Designing a minibinder for a Lactobacillaceae integrase domain protein

Our target is an integrase catalytic domain-containing protein from Lactobacillaceae.

Target sequence: MGDFELDTVVGPRGHSKAVLLTLIDRKSRFLWAYRLKDRTTATVNEALTKFLTTFNGPVHSFTVDRGTEFSGLVSLESQYGIKTYYCHAYTPAERGSNERFNRNLRYFYPKGTRFEHISAQDLTTTLLQINQRPLKILDWQTPYQVMLTNLSKNSD

Starting binder sequence: DEIFRKLFKIFVKFVREFFKNENDHGDKEIRRKIREAFKLFMELMVAGDDEDDRKEARKLVRKMIKTRRELEELLRRR

Here is the predicted structure of the unmutated complex.
């Protein structure tokens, strides 16, 4: 626990700047997300700083693609001691949890969705539904169940 | 932010105490309250910084404090 894959889910090109920043814990498959006004480096770093200052579980690493929105992670590495890993072109050994969960998010927020108007309550409700879905890779446990179990075993 | 961090830390502590007793994993009332507390924490984490979101965040903090007290009471009855 503590190794997150990051990604952004975009709205309609040319019509909306708002995006979702997603964080998926690689072990539990638990999904966190923030609604961002845009996909700039500054906005992404602000959201990650909020995550790092409010999430009281372990955070060891971020794994990202080479998107420019993640180019500012170097400052978070030095300030919070987080390791950043950059994915190369898609390979079998780098099967990302993000691909599966991006499809789950798109069920609730189809392509063309404008994220400016999605409330925090709507987003939280969607995340809880996704995080309570049993997954085969978790032996049909939910990401929520595995996250709680991991929190119960990890002492600081 | 400091308040949110403290509330999450308290929540994690109660989850750890609950899972220490395997026989208590079947307690429906405690599991429901843990789920409610986690939902409130998630809402607080995803809340924005504008004025309407800050007003809503204050409501959520009050609800979280109440939920913490209810969890403390349920755990004390054991």
């Amino acid at each position: 626990m503590g190794d997150f894959e990051l990604d952004t889910v975009v709205g309609p090109r040319g019509h909306s700047k708002a995006v979702l920043l997603t964080l998926i814990d690689r072990k539990s498959r638990f999904l966190w997300a923030y609604r961002l006004k845009d996909r700039t480096t500054a906005t992404v770093n602000e959201a990650l700083t909020k995550f790092l200052t409010t999430f009281n579980g372990p955070v060891h690493s971020f794994t990202v693609d080479r998107g420019t929105e993640f180019s500012g992670l170097v400052s978070l590495e030095s300030q919070y001691g987080i390791k950043t890993y950059y994915c190369h072109a898609y390979t079998p050994a780098e099967r990302g949890s993000n691909e599966r969960f991006n499809r789950n998010l798109r069920y609730f927020y189809p392509k063309g969705t404008r994220f400016e108007h999605i409330s925090a309550q709507d987003l939280t409700t969607t995340l809880l539904q996704i995080n309570q879905r049993p997954l085969k890779i978790l032996d049909w446990q939910t990401p929520y169940q595995v996250m709680l179990t991991n929190l119960s075993k990890n002492s600081d | 932010d400091e308040i949110f961090r403290k509330l999450f830390k308290i929540f994690v502590k109660f989850v750890r105490e609950f899972f220490k007793n395997e026989n208590d994993h079947g307690d429906k009332e405690i599991r429901r309250k843990i789920r409610e507390a986690f939902k409130l924490f998630m809402e607080l984490m995803v809340a924005g910084d504008d004025e309407d979101d800050r007003k809503e965040a204050r409501k959520l903090v009050r609800k979280m404090i109440k939920t913490r007290r209810e969890l403390e009471e349920l755990l004390r009855r054991r």

Every structure and binding effect here is a computed prediction, so experiments might tell a different story.

1. We begin with four replacements in the starting binder, our first template: D1H, K9P, R16E and R35V. D1 grazes target T53 and T54, and K9 grazes target N56. R16 lies against target S152 and S155 and forms a salt bridge with D156, while binder R35 rests on target Y144. The mutant is predicted to be deleterious, and no reliable bound arrangement emerges. Proline may disrupt the first helix, and glutamate may repel target D156, but we cannot separate the effects.

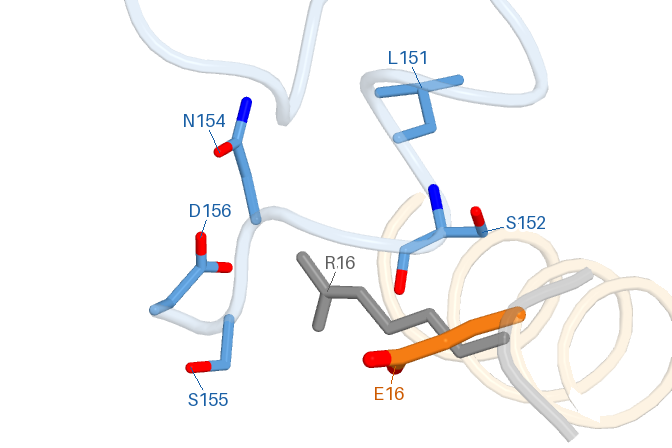
R16E overlaid on the template's pose, with the old side chain gray, the new one orange, and target residues including S152, S155 and D156 blue. Dashes in these pictures mark polar contacts in a single prediction; the discussion ignores those that don't recur across predictions.

2. Back on the starting template, we try D1A, R35F, F38V and A47R. D1 and R35 have the contacts just described, F38 touches target F30 and Y144, and the backbone of A47 hydrogen-bonds to target K50. This combination is predicted to be beneficial and becomes the template. F35 spans target L128, Q132 and Y144, with a backbone hydrogen bond to Y144. V38 keeps target Y144 but releases F30, and R47 meets target A120 and hydrogen-bonds to Q121. The broader coverage by F35 and R47 may outweigh contacts lost elsewhere, though neither replacement is tested alone.

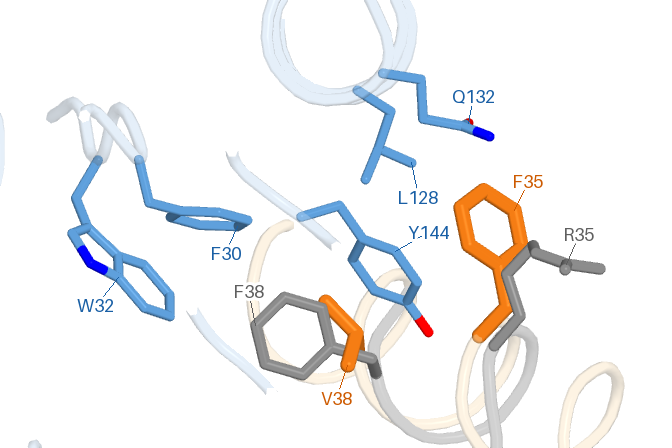
F38V and R35F with target F30, W32, L128, Q132 and Y144.

3. Now consider F4H, F19Y, F41M and E43R. In the first helix, F4 touches target T54, and F19 touches target L148 and S152. In the second, F41 has no stable partner and E43 meets target T124. The prediction is deleterious, and the mutant cannot be placed on the target with confidence. Making two contacting rings more polar could be costly, but any of the four might be responsible.

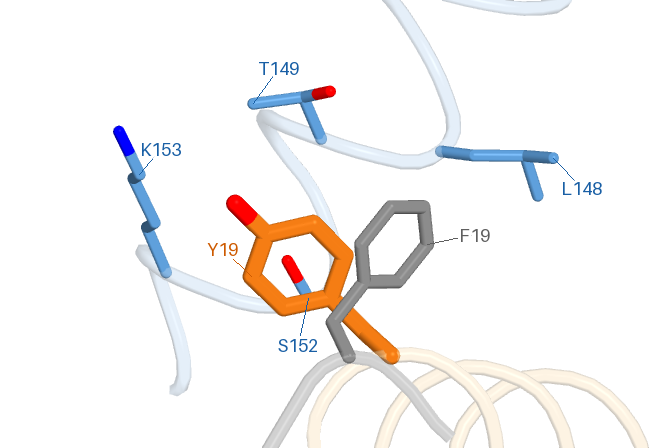
F19Y beside target L148, T149, S152 and K153.

4. F41Y adds a hydroxyl to that second-helix ring with no stable partner. It is predicted to be neutral, so the template stands. Y41 hydrogen-bonds to the backbone of target T54, while binder M45 loses target Y34. The new bond may only repay the cost of taking the hydroxyl out of water.

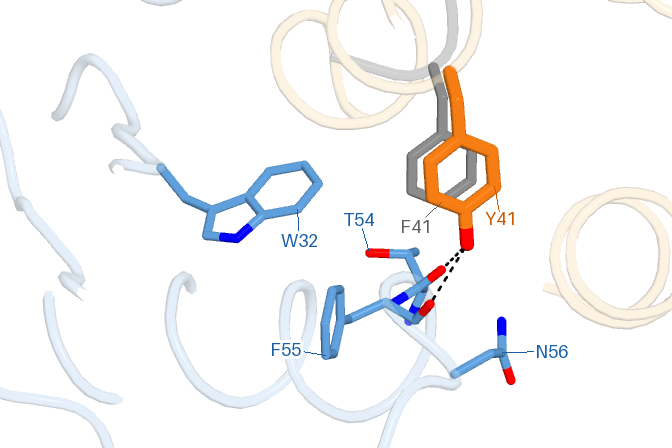
F41Y with target W32, T54, F55 and N56.

5. R16K exchanges one positive side chain for another. In this template, R16 touches target S152 and S155 and hydrogen-bonds to the backbone of N154. The predicted effect is neutral, and we keep arginine. Lysine preserves the contacts with target S152 and N154, which probably makes it an adequate substitute.

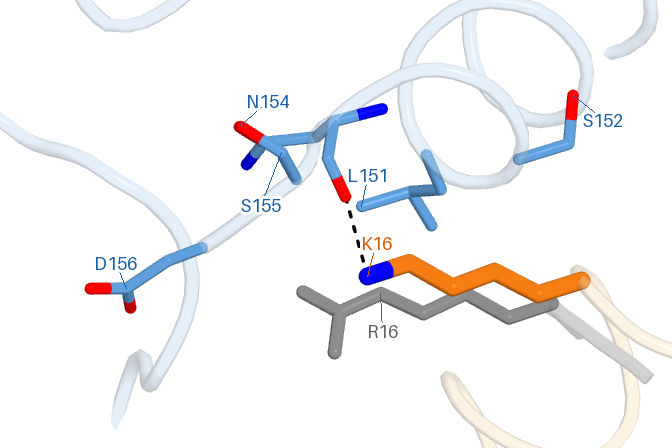
R16K near target S152, N154, S155 and D156.

6. Next come R16L, F35V, M42E and M45Q. Besides altering R16 and F35, whose partners we have met, this changes two second-helix methionines. M42 sits against target F30, W32, L127 and L128, and M45 against target W32, Y34, F51 and F55. The mutant is predicted to be strongly deleterious, with no dependable model of the complex. Burying a charge and an amide among aromatic and aliphatic side chains is a likely cause, although the other two replacements may contribute.

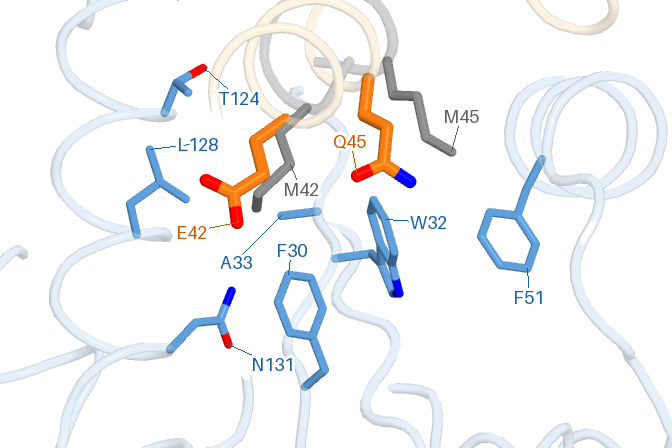
M42E and M45Q overlaid on the template's pose, with target residues including F30, W32, F51 and L128.

7. F4N, K9H, V15H and F19S all fall in the first helix. F4 contacts target T54, K9 contacts target N56, and V15 and F19 share target L148 and S152. Together the replacements are predicted to be neutral, and none is kept. N4 and S19 have no lasting contacts, but H9 hydrogen-bonds to target N56 and H15 retains target L148. Binder F8 shifts its contacts to target L151, which binder V12 also reaches, so the helix may compensate by resettling.

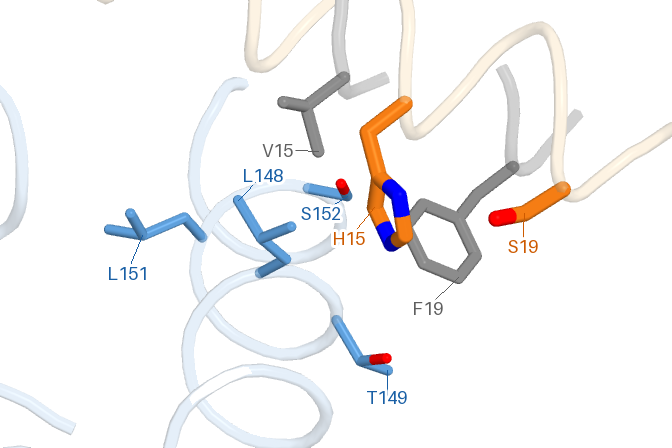
V15H and F19S with target L148, T149, L151 and S152.

8. R5K changes a first-helix arginine that leans on target N56 and hydrogen-bonds to it. Here the prediction is neutral, leaving the template unchanged. K5 still touches that asparagine without the hydrogen bond, suggesting that the bond contributes little.

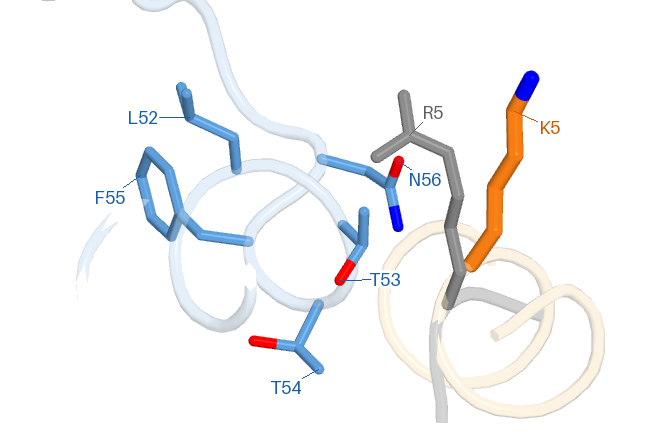
R5K beside target T53, T54, F55 and N56.

9. We now combine R5I, F8M, F35K and R47L. R5 bonds to target N56, F8 rests on target F55 and N56, F35 covers target L128, Q132 and Y144, and R47 engages target A120 and Q121. A strongly deleterious effect is predicted, and the binder's position becomes uncertain. Removing two aromatic rings and two hydrogen-bonding side chains plausibly weakens several parts of the interface at once.

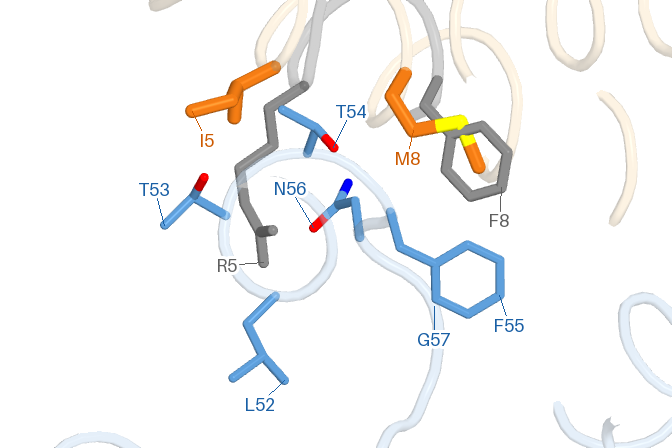
F8M and R5I with the target stretch from L52 to G57.

10. A1M lengthens the binder's first residue, which only brushes target T53 and T54. The replacement is predicted to be beneficial, and this mutant becomes the template. M1 itself just skims target K50 and T54. Elsewhere, binder R16 gains a hydrogen bond to the backbone of target L151, binder E43 reaches target A120, and binder V46 forms a backbone-to-backbone hydrogen bond with target R35. The benefit may therefore come indirectly, from how the binder sits.

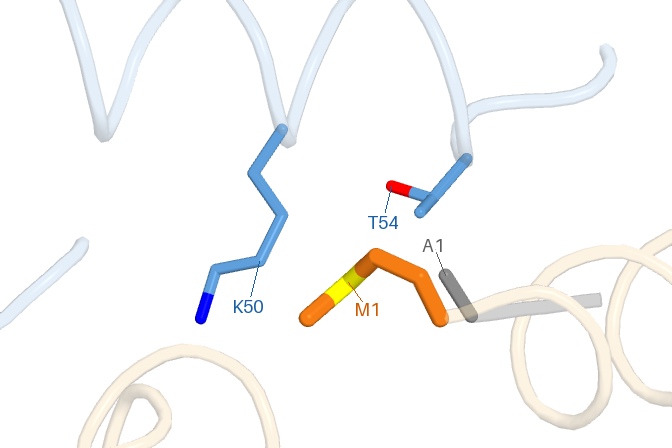
A1M with target K50 and T54.

11. F35N puts a small amide in place of the ring lying across target L128, Q132 and Y144. It is predicted to be deleterious, so phenylalanine stays. N35 touches and hydrogen-bonds to target Y144 but loses the other two partners, and binder M42 and M45 lose target W32 and Y34, respectively. This single replacement suggests that broad packing matters more here than a polar side chain.

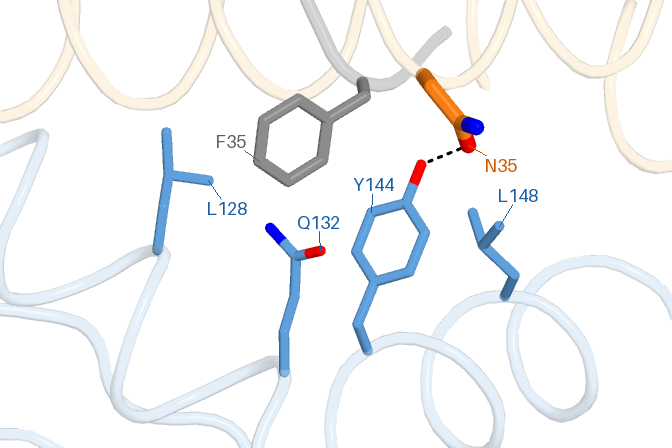
F35N with target L128, Q132, Y144 and L148.

12. We return to R16K, now that the arginine touches target S152 and bonds to the backbones of both L151 and N154. The mutant is predicted to be neutral and is not adopted. K16 retains target S152 and the bond to N154, which appears to be enough.

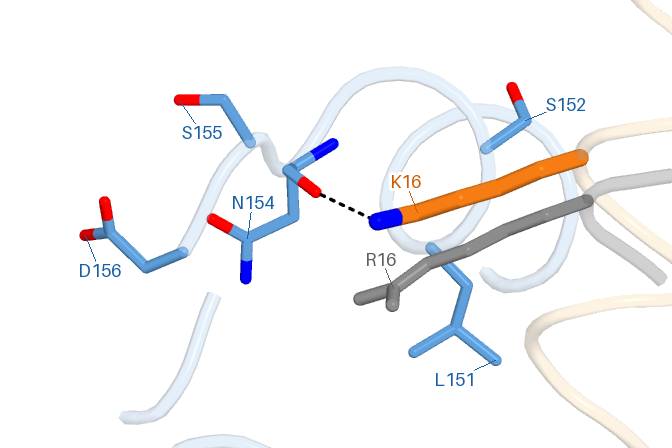
R16K with target L151, S152, N154, S155 and D156.

13. R31L replaces a second-helix arginine that has only a glancing contact with target Y144. The predicted effect is deleterious, and we keep R31. Leucine makes the same glancing contact, so the local picture does not explain the result. Farther away, binder V46 loses its hold on target R35, but that also happens in the neutral mutant 12.

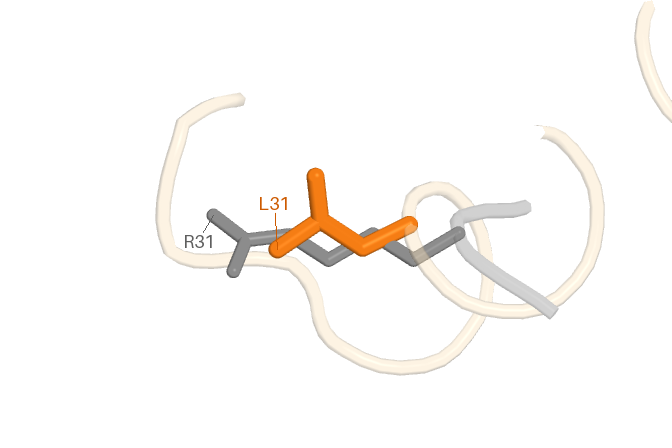
R31L, with no target residue near enough to draw.

14. This mutant carries R16K, K39A, D53E and A57I. R16 engages target L151, S152 and N154, and K39 lies on target L128. Binder D53 and A57, in the third helix, make no consistent target contact. The set is predicted to be neutral, and the template remains. K16 behaves as before, A39 only grazes target T124 and L128, and the third-helix positions stay out of contact. The packing of K39 seems dispensable, unless opposing effects cancel.

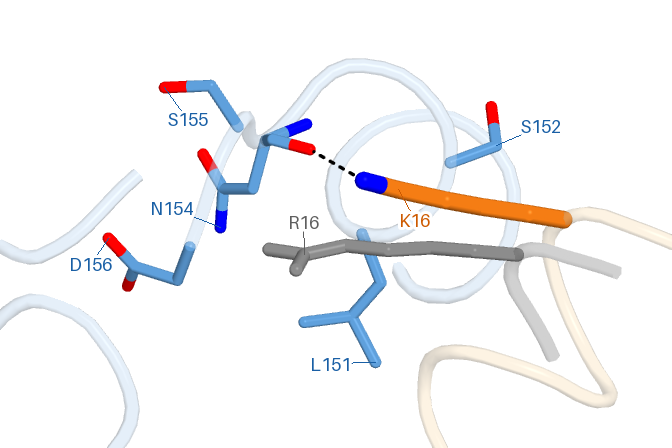
R16K alongside target L151, S152, N154, S155 and D156.

15. F4I substitutes a branched aliphatic side chain for a first-helix ring that, in this template, has no stable target contact. It is predicted to be strongly beneficial and gives us a new template. I4 settles against target T54, and binder R16 regains its salt bridge with target D156. Phenylalanine also touches that threonine in earlier templates, so contact alone is an incomplete explanation. The more compact isoleucine may let the whole helix sit better.

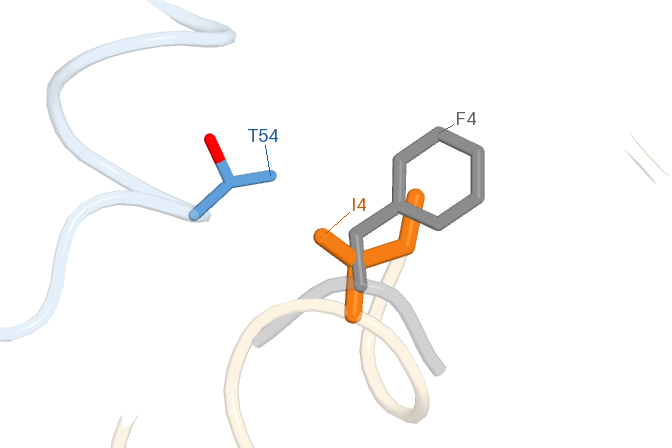
F4I next to target T54.

16. V46I adds one carbon at the end of the second helix. V46 touches target A120 and L123, and its backbone bonds to that of target R35. The replacement is predicted to be deleterious, so valine stays. I46 keeps both packing partners and adds target T124, but the backbone bond disappears, and binder V38 and M45 lose target M147 and Y34, respectively. The extra bulk may nudge the helix out of place.

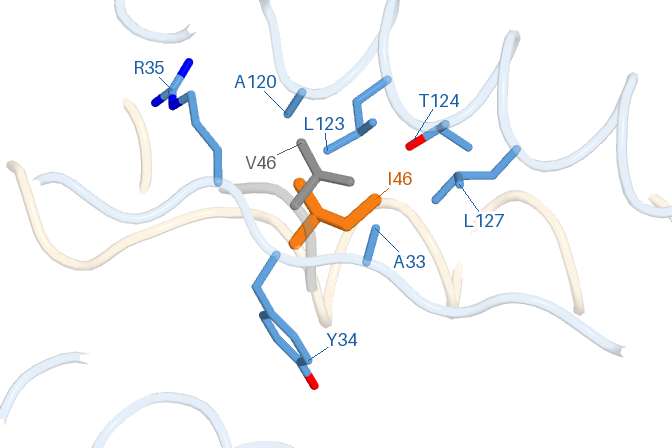
V46I with target residues including Y34, R35, A120, L123 and T124.

17. We revisit R5K, with the arginine now resting on target T53 and T54. The prediction is neutral, and R5 is retained. K5 only brushes target T53, T54 and N56, suggesting that close packing at this position is not essential.

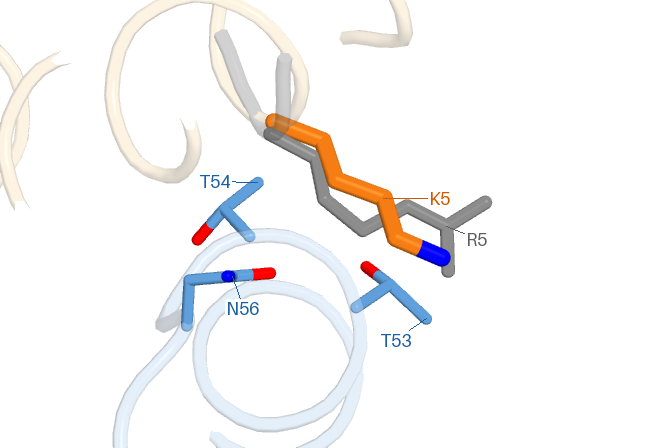
R5K with target T53, T54 and N56.

The best design overall is mutant 15, which is predicted to bind far better than the starting binder and has a confidently modelled interface. Relative to the start, it carries D1M, F4I, R35F, F38V and A47R.

Final binder sequence: MEIIRKLFKIFVKFVREFFKNENDHGDKEIRRKIFEAVKLFMELMVRGDDEDDRKEARKLVRKMIKTRRELEELLRRR

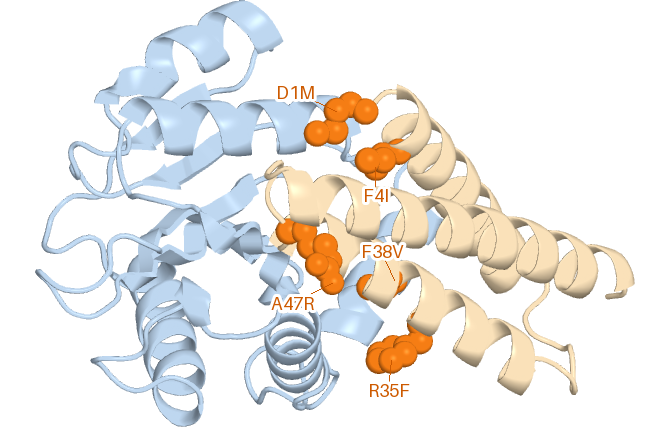
The whole final complex, with the target pale blue, the binder pale orange, and side chains that differ from the start as orange spheres.

So what does this target want? The predictions favor a hydrophobic face on the binder's second helix: phenylalanine at 35 across target L128, Q132 and Y144, methionines at 42 and 45 on the patch around target W32, and valine rather than the larger isoleucine at 46. They also prefer arginine to leucine at binder position 31, for unclear reasons.

At the binder's N-terminal end, they favor methionine at 1 and isoleucine at 4 near target T54, with binder F8 lying against target W32, F55 and N56. Arginine and lysine serve about equally at binder positions 5 and 16, although lysine at 16 is untested alongside I4.

The predictions argue against trading the ring at 35 for a small polar side chain. More tentatively, since these replacements come only in combinations, they discourage polar residues at 42 and 45, proline within the first helix, and a negative charge facing target D156.